# Reshaping an antibody against YoeB

The surface that this antibody covered ran across a helix near the target's N-terminus, the neighbouring strands, a central loop and the C-terminal tail. The target was the putative mRNA interferase YoeB from Herbaspirillum, or possibly one domain of it, and the binder was an Fv made of heavy-chain and light-chain variable domains.

Target: MKLLMTPMAQEDFAFWRRQDGELARRIARLLRRLRDGDSLPAQQVSALPLRLQGLSSVRLNAEHRLVFERLRGRIVVHQCRFHY

Starting antibody: VH: EVQLQESGPSLVKPSQTLSLTCSVTGDSFSSLSWSWIRKFPGNKLEYMGYIHSYRRKEYHPSLKSRISITRDTSKNQYYLQLNSVTTEDTATYYCARYDLEYWGQGTSVTVSS VL: DIVLTQSPATLSVTPGDSVSLSCRASQSSGQFLHWYQQKSHESPRLLIKYANDPDSGIPSRFSGSGSGTDFTLSINSVETEDFGMYFCQQQGPINFTFGGGTKLEIK

The predicted pose of the binder on its target:
Amino acid sequence: MKLLMTPMAQEDFAFWRRQDGELARRIARLLRRLRDGDSLPAQQVSALPLRLQGLSSVRLNAEHRLVFERLRGRIVVHQCRFHY
Amino acid sequence: EVQLQESGPSLVKPSQTLSLTCSVTGDSFSSLSWSWIRKFPGNKLEYMGYIHSYRRKEYHPSLKSRISITRDTSKNQYYLQLNSVTTEDTATYYCARYDLEYWGQGTSVTVSS
Amino acid sequence: DIVLTQSPATLSVTPGDSVSLSCRASQSSGQFLHWYQQKSHESPRLLIKYANDPDSGIPSRFSGSGSGTDFTLSINSVETEDFGMYFCQQQGPINFTFGGGTKLEIK
């Protein structure tokens, strides 16, 4: 599974590496699980509204989400800071 | 399904502020990011910027000094303000979801005395 | 700023022809380059995302290729509904830019 991080997601992840290493490490684990095709805990994953076909979010904490899109053979991570 | 609709004046005088509204239906407005794009005469497109929240918005560098994008979650609306307009701001203005998959119909704005 | 240069500016073809539209970026865009179609009196429609991934519902005659600085939109066997404007667009964290467009018209 090929994982792509948008330029926004890359900047979000760099922000967390500077400001909150524990959250950055959790994001890194999520990225590996997504790339490897591992299932995520259902309680942490929410589908975005129906009109956003293919988009999902994973709760990082009260304020922040990791948002990703599953395409054929690829995962695109759109952001990992703020709500989408 | 997502629907976006632009509204606002079709004619604005030079030096005034252009104000447009985008009304969004059929999607969760508060959880998404929303964009403004314009198309000039001659079919040139310019991405103007987006808003997600007061803490997450970005503007095209050439517009930063005179653009503001804001939103009202209770109305499912977001707004464009462009200050100090000139005739070079004459364009069709579109609102769109951030991923640019869903666009409004566009609203034609002419800047003229 | 990344400048996207599209060529040719106009492409005149007969239905059934196969064509290629070029988009060249002034700096590497990786795979973050998208293609849009805009027909007369319509809003832009997303065709190809991430250089080579067709959007949902896009006919199979449309395909994208390239990465980095050179990108191509291919239309295999043009149909009458395909005439219109085609734009490439690069995606960055701060600055999205569009190419100047290619007009696909009937010969």

Residues are numbered sequentially along each chain, with no antibody numbering scheme. Every structure and outcome I describe was computed, and none was measured in an experiment.

At the outset, the light chain lay over the target's N-terminal residues and the strand residues Leu71, Arg74 and Val76. The heavy chain covered the loop around Arg51, the tail, and the helix at Met8 and Asp12. Each step mutated the current lead, meaning the best design so far, and was judged against it.

## Step 1: Light-chain phenylalanine 32 to isoleucine

We began in CDR-L1, where Phe32 rested against the target's Met5, Thr6 and Pro7. Once isoleucine was introduced, the predicted interaction weakened, and the lead stayed as it was. The variant could not be placed reliably, so its contacts were unknown. Isoleucine is hydrophobic too, but its branched shape probably could not replace a flat ring.

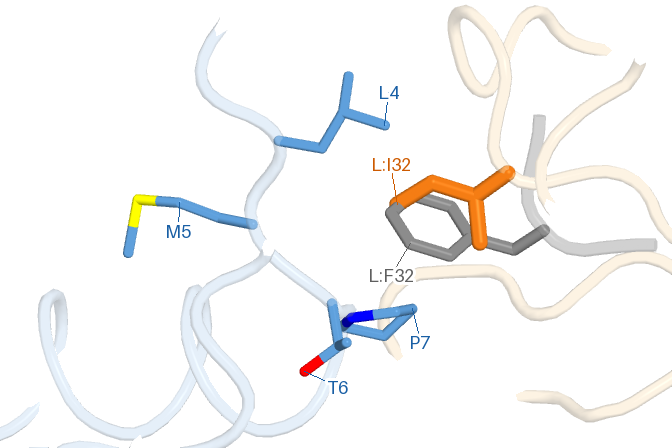
Light-chain phenylalanine 32 to isoleucine near target Met5, Thr6 and Pro7, with the old side chain gray, the new one orange and target residues blue. These views use one predicted model apiece and draw its polar contacts as dashes; some don't hold up in repeat predictions, and the text doesn't count them.

## Step 2: Light-chain tyrosine 50 to lysine

Tyr50, in CDR-L2, lay on the target's Leu71 and Val76. In the modelled complex, the lysine variant bound far less favorably than the current lead and was dropped. No trustworthy pose emerged. Putting a flexible, charged chain in place of a ring presumably left those hydrophobic residues poorly covered.

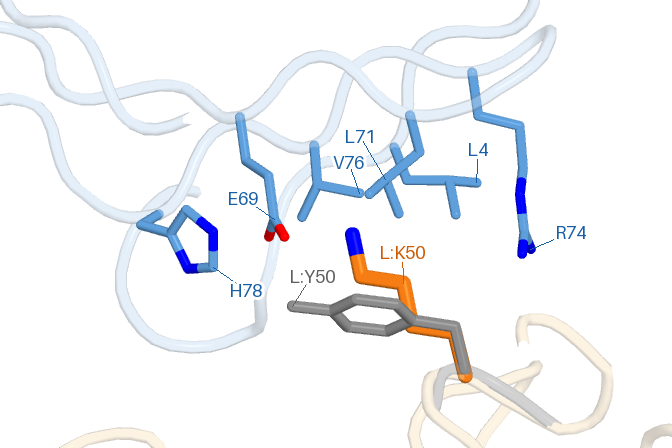
Light-chain tyrosine 50 to lysine, laid onto the earlier pose beside target Leu71, Arg74 and Val76.

## Step 3: Light-chain tyrosine 50 to threonine

The same ring over the target's Leu71 and Val76 next became threonine. After this mutation, the antibody was predicted to hold on much more loosely than the current lead, which we kept. Its placement was again uncertain. Threonine retains a hydroxyl and adds no charge, which suggested that losing the ring was damaging in itself.

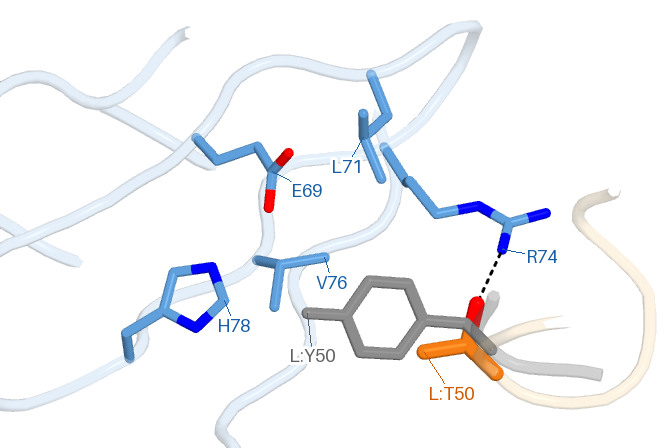
Light-chain tyrosine 50 to threonine near target Leu71, Val76 and His78.

## Step 4: Heavy-chain tyrosine 102 to aspartate

Tyr102, in CDR-H3, had no consistent contact with the target. In terms of predicted binding, aspartate was neither a gain nor a loss, and it was not kept. The new side chain found no steady partner either, so the position seemed to lie outside the working interface.

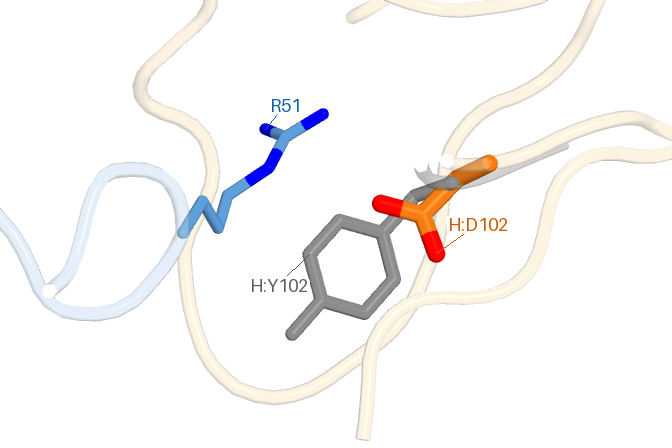
Heavy-chain tyrosine 102 to aspartate, shown with target Arg51.

## Step 5: Heavy-chain serine 28 to threonine

Ser28, in CDR-H1, leaned on the target's Pro49. If I had to sum up the prediction for threonine in a word, it would be neutral, so serine stayed. Thr28 lay against the target's Arg51 instead. Elsewhere in the heavy chain, Ser31 replaced Leu32 against target Tyr84, His52 hydrogen-bonded to target Gln79, and Tyr54 met target His83. The contacts apparently shifted without adding up to more.

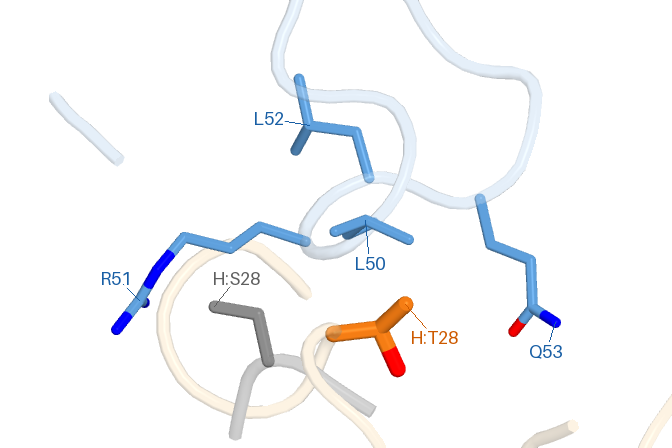
Heavy-chain serine 28 to threonine near target Leu50, Arg51 and Leu52, with the old binder laid onto the new pose.

## Step 6: Light-chain glutamine 91 to alanine

Gln91, in CDR-L3, only grazed the target's Thr6 and Pro7. Against the target, the alanine form was predicted to perform worse than the current lead, and we left it behind. It gave no dependable pose. Such light contacts did not explain the loss, although glutamine may have helped support the surrounding loops.

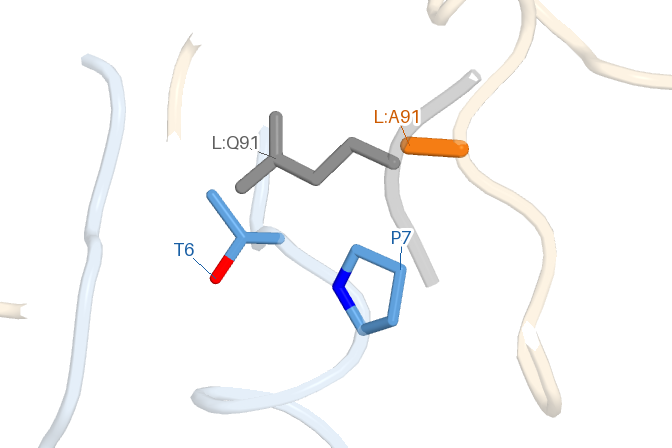
Light-chain glutamine 91 to alanine beside target Thr6 and Pro7.

## Step 7: Heavy-chain glycine 26 to glutamate and serine 31 to lysine

In CDR-H1, Gly26 brushed the target's Arg51 and Ser31 brushed its Tyr84. Once both mutations were introduced, the predicted interaction remained essentially unaltered, and neither was retained. Glu26 made no lasting contact, while Lys31 still only skimmed Tyr84. Neither charge formed a salt bridge with the target, which may be why little changed.

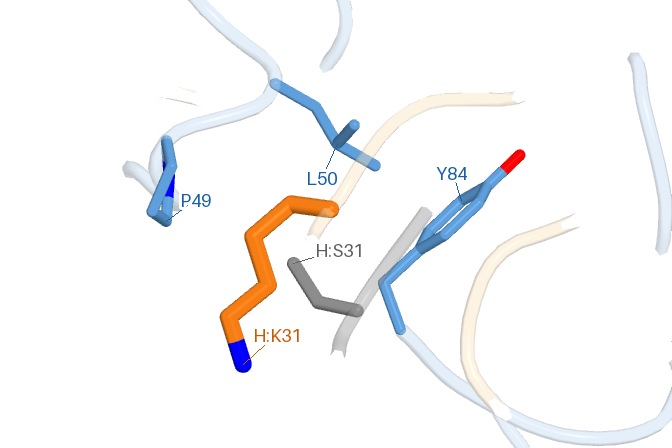
Heavy-chain serine 31 to lysine near target Pro49, Leu50 and Tyr84.

## Step 8: Heavy-chain tyrosine 98 to asparagine

Tyr98, in CDR-H3, sat against Met8 on the target's helix. In the modelled complex, the asparagine variant bound about as favorably as the current lead, which remained in place. Asn98 had no steady contact. Heavy-chain His52 gained a hydrogen bond to target Gln79, and heavy-chain Leu32 left target Tyr84. Either this ring contributed little or the new bond offset its loss.

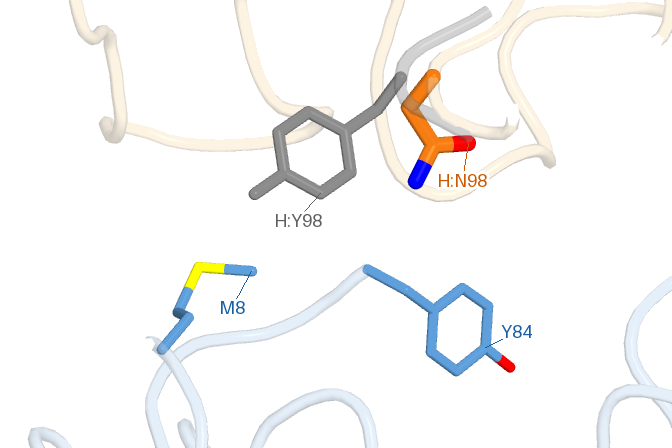
Heavy-chain tyrosine 98 to asparagine, shown with target Met8 and Tyr84.

## Step 9: Light-chain tyrosine 50 to tryptophan

Here the tyrosine covering the target's Leu71 and Val76 became a larger aromatic. After this mutation, the antibody was expected to hold on far more loosely than the current lead, so tyrosine stayed. No reliable pose was found. With lysine, threonine and tryptophan all faring badly, I inferred that the site depended on tyrosine's particular size and shape, and perhaps its hydroxyl.

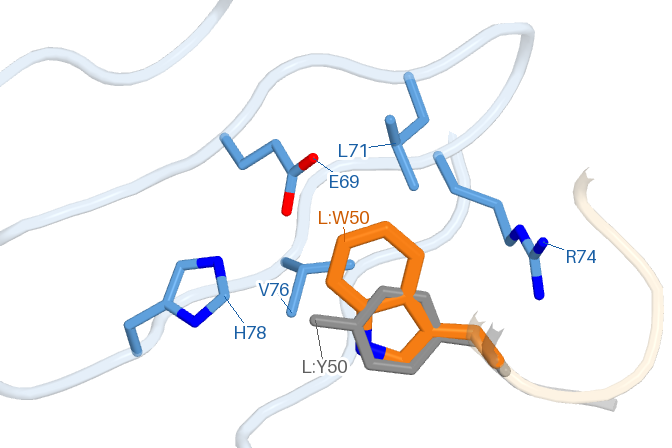
Light-chain tyrosine 50 to tryptophan, laid onto the earlier pose near target Leu71, Arg74 and Val76.

## Step 10: Heavy-chain aspartate 27 to valine and serine 28 to isoleucine

In CDR-H1, Asp27 lay against the target's Arg51 and Ser28 against its Pro49. For predicted binding, this pair of mutations was neither a gain nor a loss, and it was not carried forward. Val27 just reached the target's Leu52, and Ile28 just reached Pro49. Hydrophobic side chains generally help when buried, and these probably stayed too exposed.

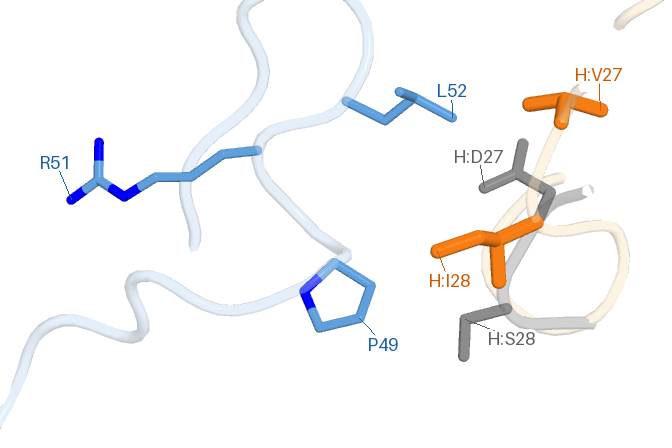
Heavy-chain aspartate 27 to valine and serine 28 to isoleucine near target Pro49, Arg51 and Leu52.

## Step 11: Light-chain glutamine 31 to tryptophan

Gln31, in CDR-L1, hydrogen-bonded to the target's Lys2 and rested on its Leu4. In a word, the prediction for tryptophan was neutral, and glutamine stayed. The new ring lay against both Lys2 and Leu4, without the hydrogen bond. It looked like an even trade of polar contact for packing.

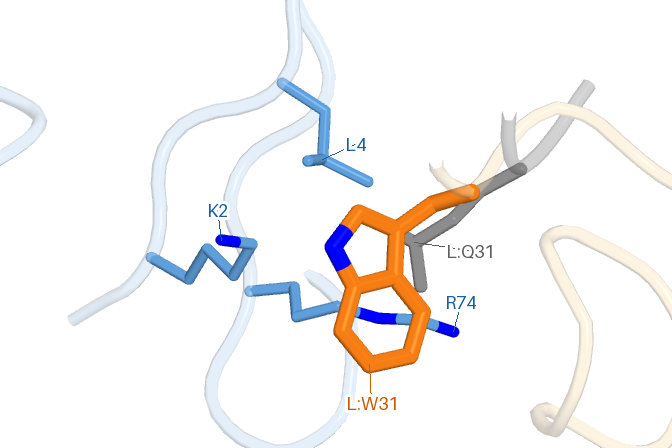
Light-chain glutamine 31 to tryptophan beside target Lys2 and Leu4.

## Step 12: Light-chain phenylalanine 32 to asparagine

We returned to the ring that lay along the target's Met5, Thr6 and Pro7. The asparagine form was predicted to perform far worse than the current lead and was discarded. Its position on the target was unresolved. Isoleucine had lost the ring but kept a hydrophobic surface, whereas asparagine lost both, which plausibly explained the larger penalty.

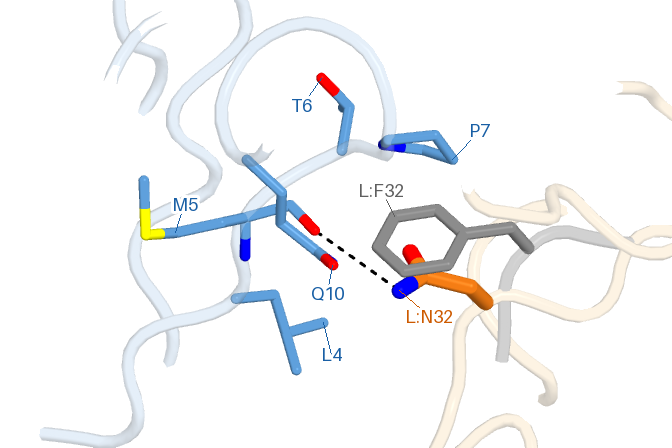
Light-chain phenylalanine 32 to asparagine near target Met5, Thr6 and Pro7.

## Step 13: Light-chain aspartate 53 to leucine

Asp53, in CDR-L2, formed a salt bridge with the target's Arg74. Once leucine was introduced, the predicted interaction strengthened, and this variant became the current lead. Leu53 settled against the target's Leu71, while light-chain Gln31 lost its hydrogen bond to target Lys2. An exposed salt bridge can be worth little, because water competes for both charges. Extending the hydrophobic contact beside light-chain Tyr50 was probably worth more.

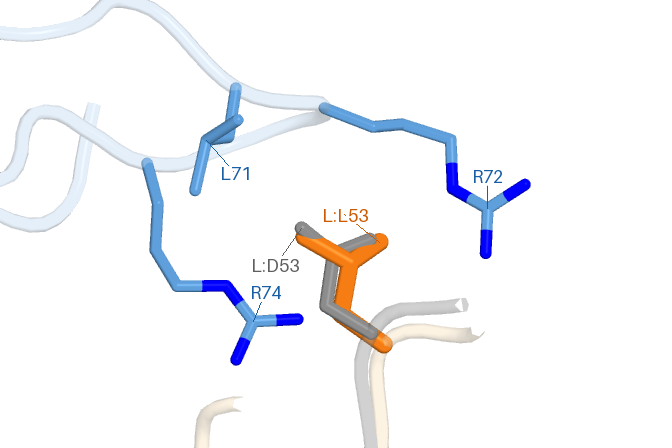
Light-chain aspartate 53 to leucine near target Leu71, Arg72 and Arg74.

## Step 14: Heavy-chain histidine 52 to tyrosine

His52, in CDR-H2, had originally met the target's His83 and Tyr84, but in the current lead it only grazed Gln79. In the modelled complex, the tyrosine variant bound more favorably, and it took over as lead, carrying light-chain Leu53 with it.

Tyr52 both lay against Gln79 and hydrogen-bonded to it. Heavy-chain Tyr98 also met target His78 and heavy-chain Glu101 hydrogen-bonded to target Gln53, while light-chain Gln31 left target Leu4. The longer side chain likely turned a glancing contact into a snug one.

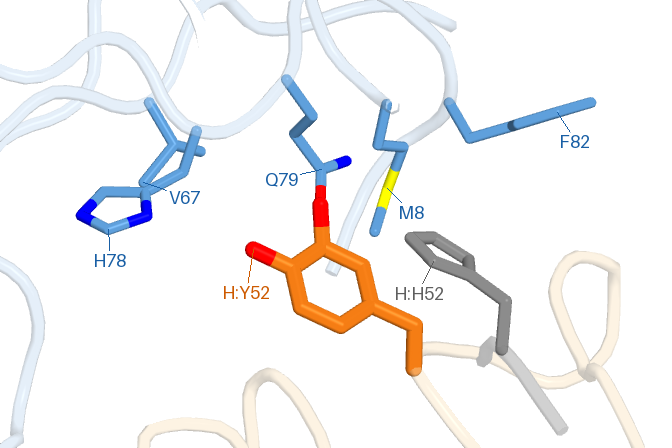
Heavy-chain histidine 52 to tyrosine near target His78, Gln79 and Phe82.

## Step 15: Heavy-chain serine 30 to threonine

Ser30, in CDR-H1, made only faint contact with the target's Leu50 and Tyr84. After the mutation to threonine, the antibody was predicted to hold on about as tightly as the current lead, which was retained. Thr30 skimmed target Pro49, and heavy-chain Tyr98 lost its contact with target His78. An extra methyl group at this edge seemed to matter little.

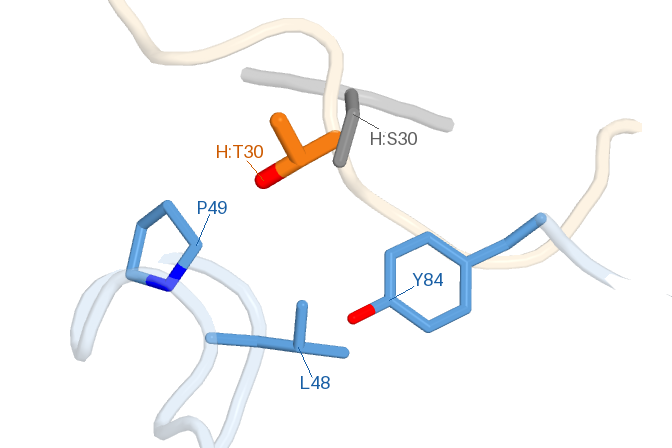
Heavy-chain serine 30 to threonine near target Leu48, Pro49 and Tyr84.

## Step 16: Heavy-chain serine 53 to leucine

Ser53, in CDR-H2, lightly touched the target's His83. In terms of predicted binding, leucine was a step backward, so serine stayed. Leu53 did press against target Tyr84, but heavy-chain Arg55 lost both its salt bridge to target Glu63 and its contact with target Phe82. Heavy-chain Tyr98 also left target His78. The added bulk may have displaced the loop, costing more than it gained.

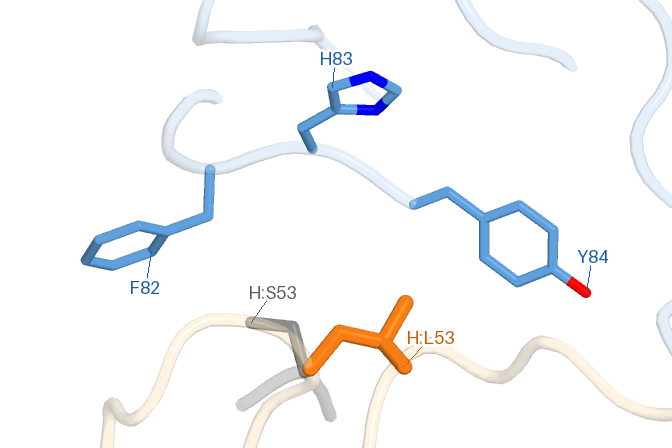
Heavy-chain serine 53 to leucine beside target Phe82, His83 and Tyr84.

## Step 17: Heavy-chain arginine 56 to asparagine

Arg56, also in CDR-H2, lay against the target's Met8 and Phe82 and formed a salt bridge with its Asp12, though it sat close to the like charge of target Arg81. Summed up briefly, the prediction for asparagine was much worse, and the lead was unchanged. The variant could not be positioned with confidence. Short, neutral asparagine presumably gave up both the packing and the salt bridge, outweighing any relief from repulsion.

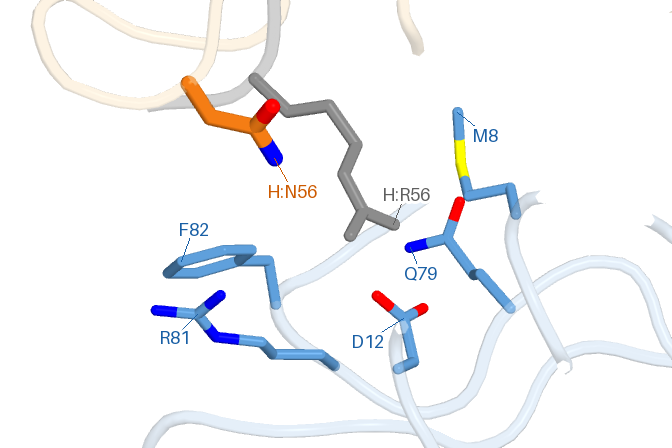
Heavy-chain arginine 56 to asparagine near target Met8, Asp12, Arg81 and Phe82.

## Step 18: Heavy-chain serine 30 to threonine and light-chain isoleucine 94 to arginine

Heavy-chain Ser30 brushed the target's Leu50 and Tyr84, while light-chain Ile94, in CDR-L3, had no regular partner on the target. This doubly mutated form was predicted to perform better than the current lead, and both mutations were kept.

Arg94 formed a salt bridge with the target's Glu11, whereas Thr30 made no stable contact. Heavy-chain Tyr50 left target Met8, and heavy-chain Glu101 lost its hydrogen bond to target Gln53. Threonine alone had been neutral on the same lead, so arginine was the likely source of the gain, although it was never tried by itself.

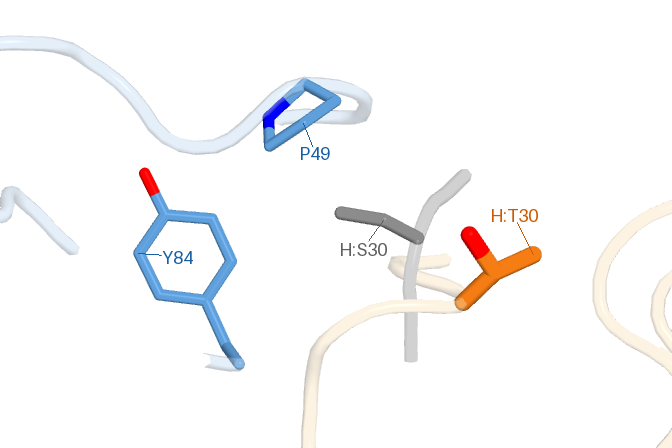
Heavy-chain serine 30 to threonine, shown with target Pro49 and Tyr84.

## The resulting antibody

The best design carried light-chain Leu53 and Arg94 together with heavy-chain Thr30 and Tyr52. It was predicted to bind far better than the starting antibody, though its modelled interface was only moderately certain.

Final antibody: VH: EVQLQESGPSLVKPSQTLSLTCSVTGDSFTSLSWSWIRKFPGNKLEYMGYIYSYRRKEYHPSLKSRISITRDTSKNQYYLQLNSVTTEDTATYYCARYDLEYWGQGTSVTVSS VL: DIVLTQSPATLSVTPGDSVSLSCRASQSSGQFLHWYQQKSHESPRLLIKYANLPDSGIPSRFSGSGSGTDFTLSINSVETEDFGMYFCQQQGPRNFTFGGGTKLEIK

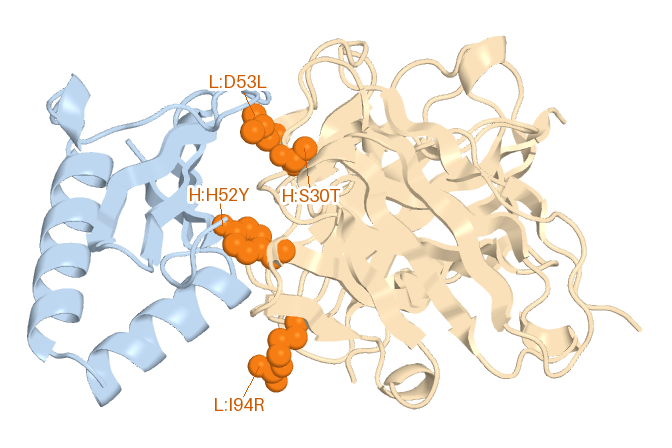
The whole final complex, with the target pale blue, the antibody pale orange and the side chains that differ from the start as orange spheres.

## What this target wants from a binder

On the light chain, the predictions favored phenylalanine at 32 against the target's Met5, Thr6 and Pro7, and tyrosine at 50 over its Leu71 and Val76. They preferred hydrophobic leucine to aspartate at 53, next to target Leu71, while light-chain Asn52 still hydrogen-bonded to target Arg74. They also favored keeping glutamine at 91 and, probably, placing arginine at 94 to meet target Glu11.

On the heavy chain, they favored tyrosine at 52, offering a ring and a hydrogen bond to target Gln79. At 56 they favored arginine, whose long side chain lay on the target's Met8 and Phe82 while its charge paired with Asp12. Small serine suited position 53 better than leucine.

The changes to avoid, by these predictions, were replacing the light-chain rings at 32 and 50, trimming light-chain Gln91 or heavy-chain Arg56, and crowding the target's tail from heavy-chain position 53. The mutations tried in CDR-H1, at heavy-chain 98 and 102, and at light-chain 31 were tolerated but showed no predicted benefit of their own.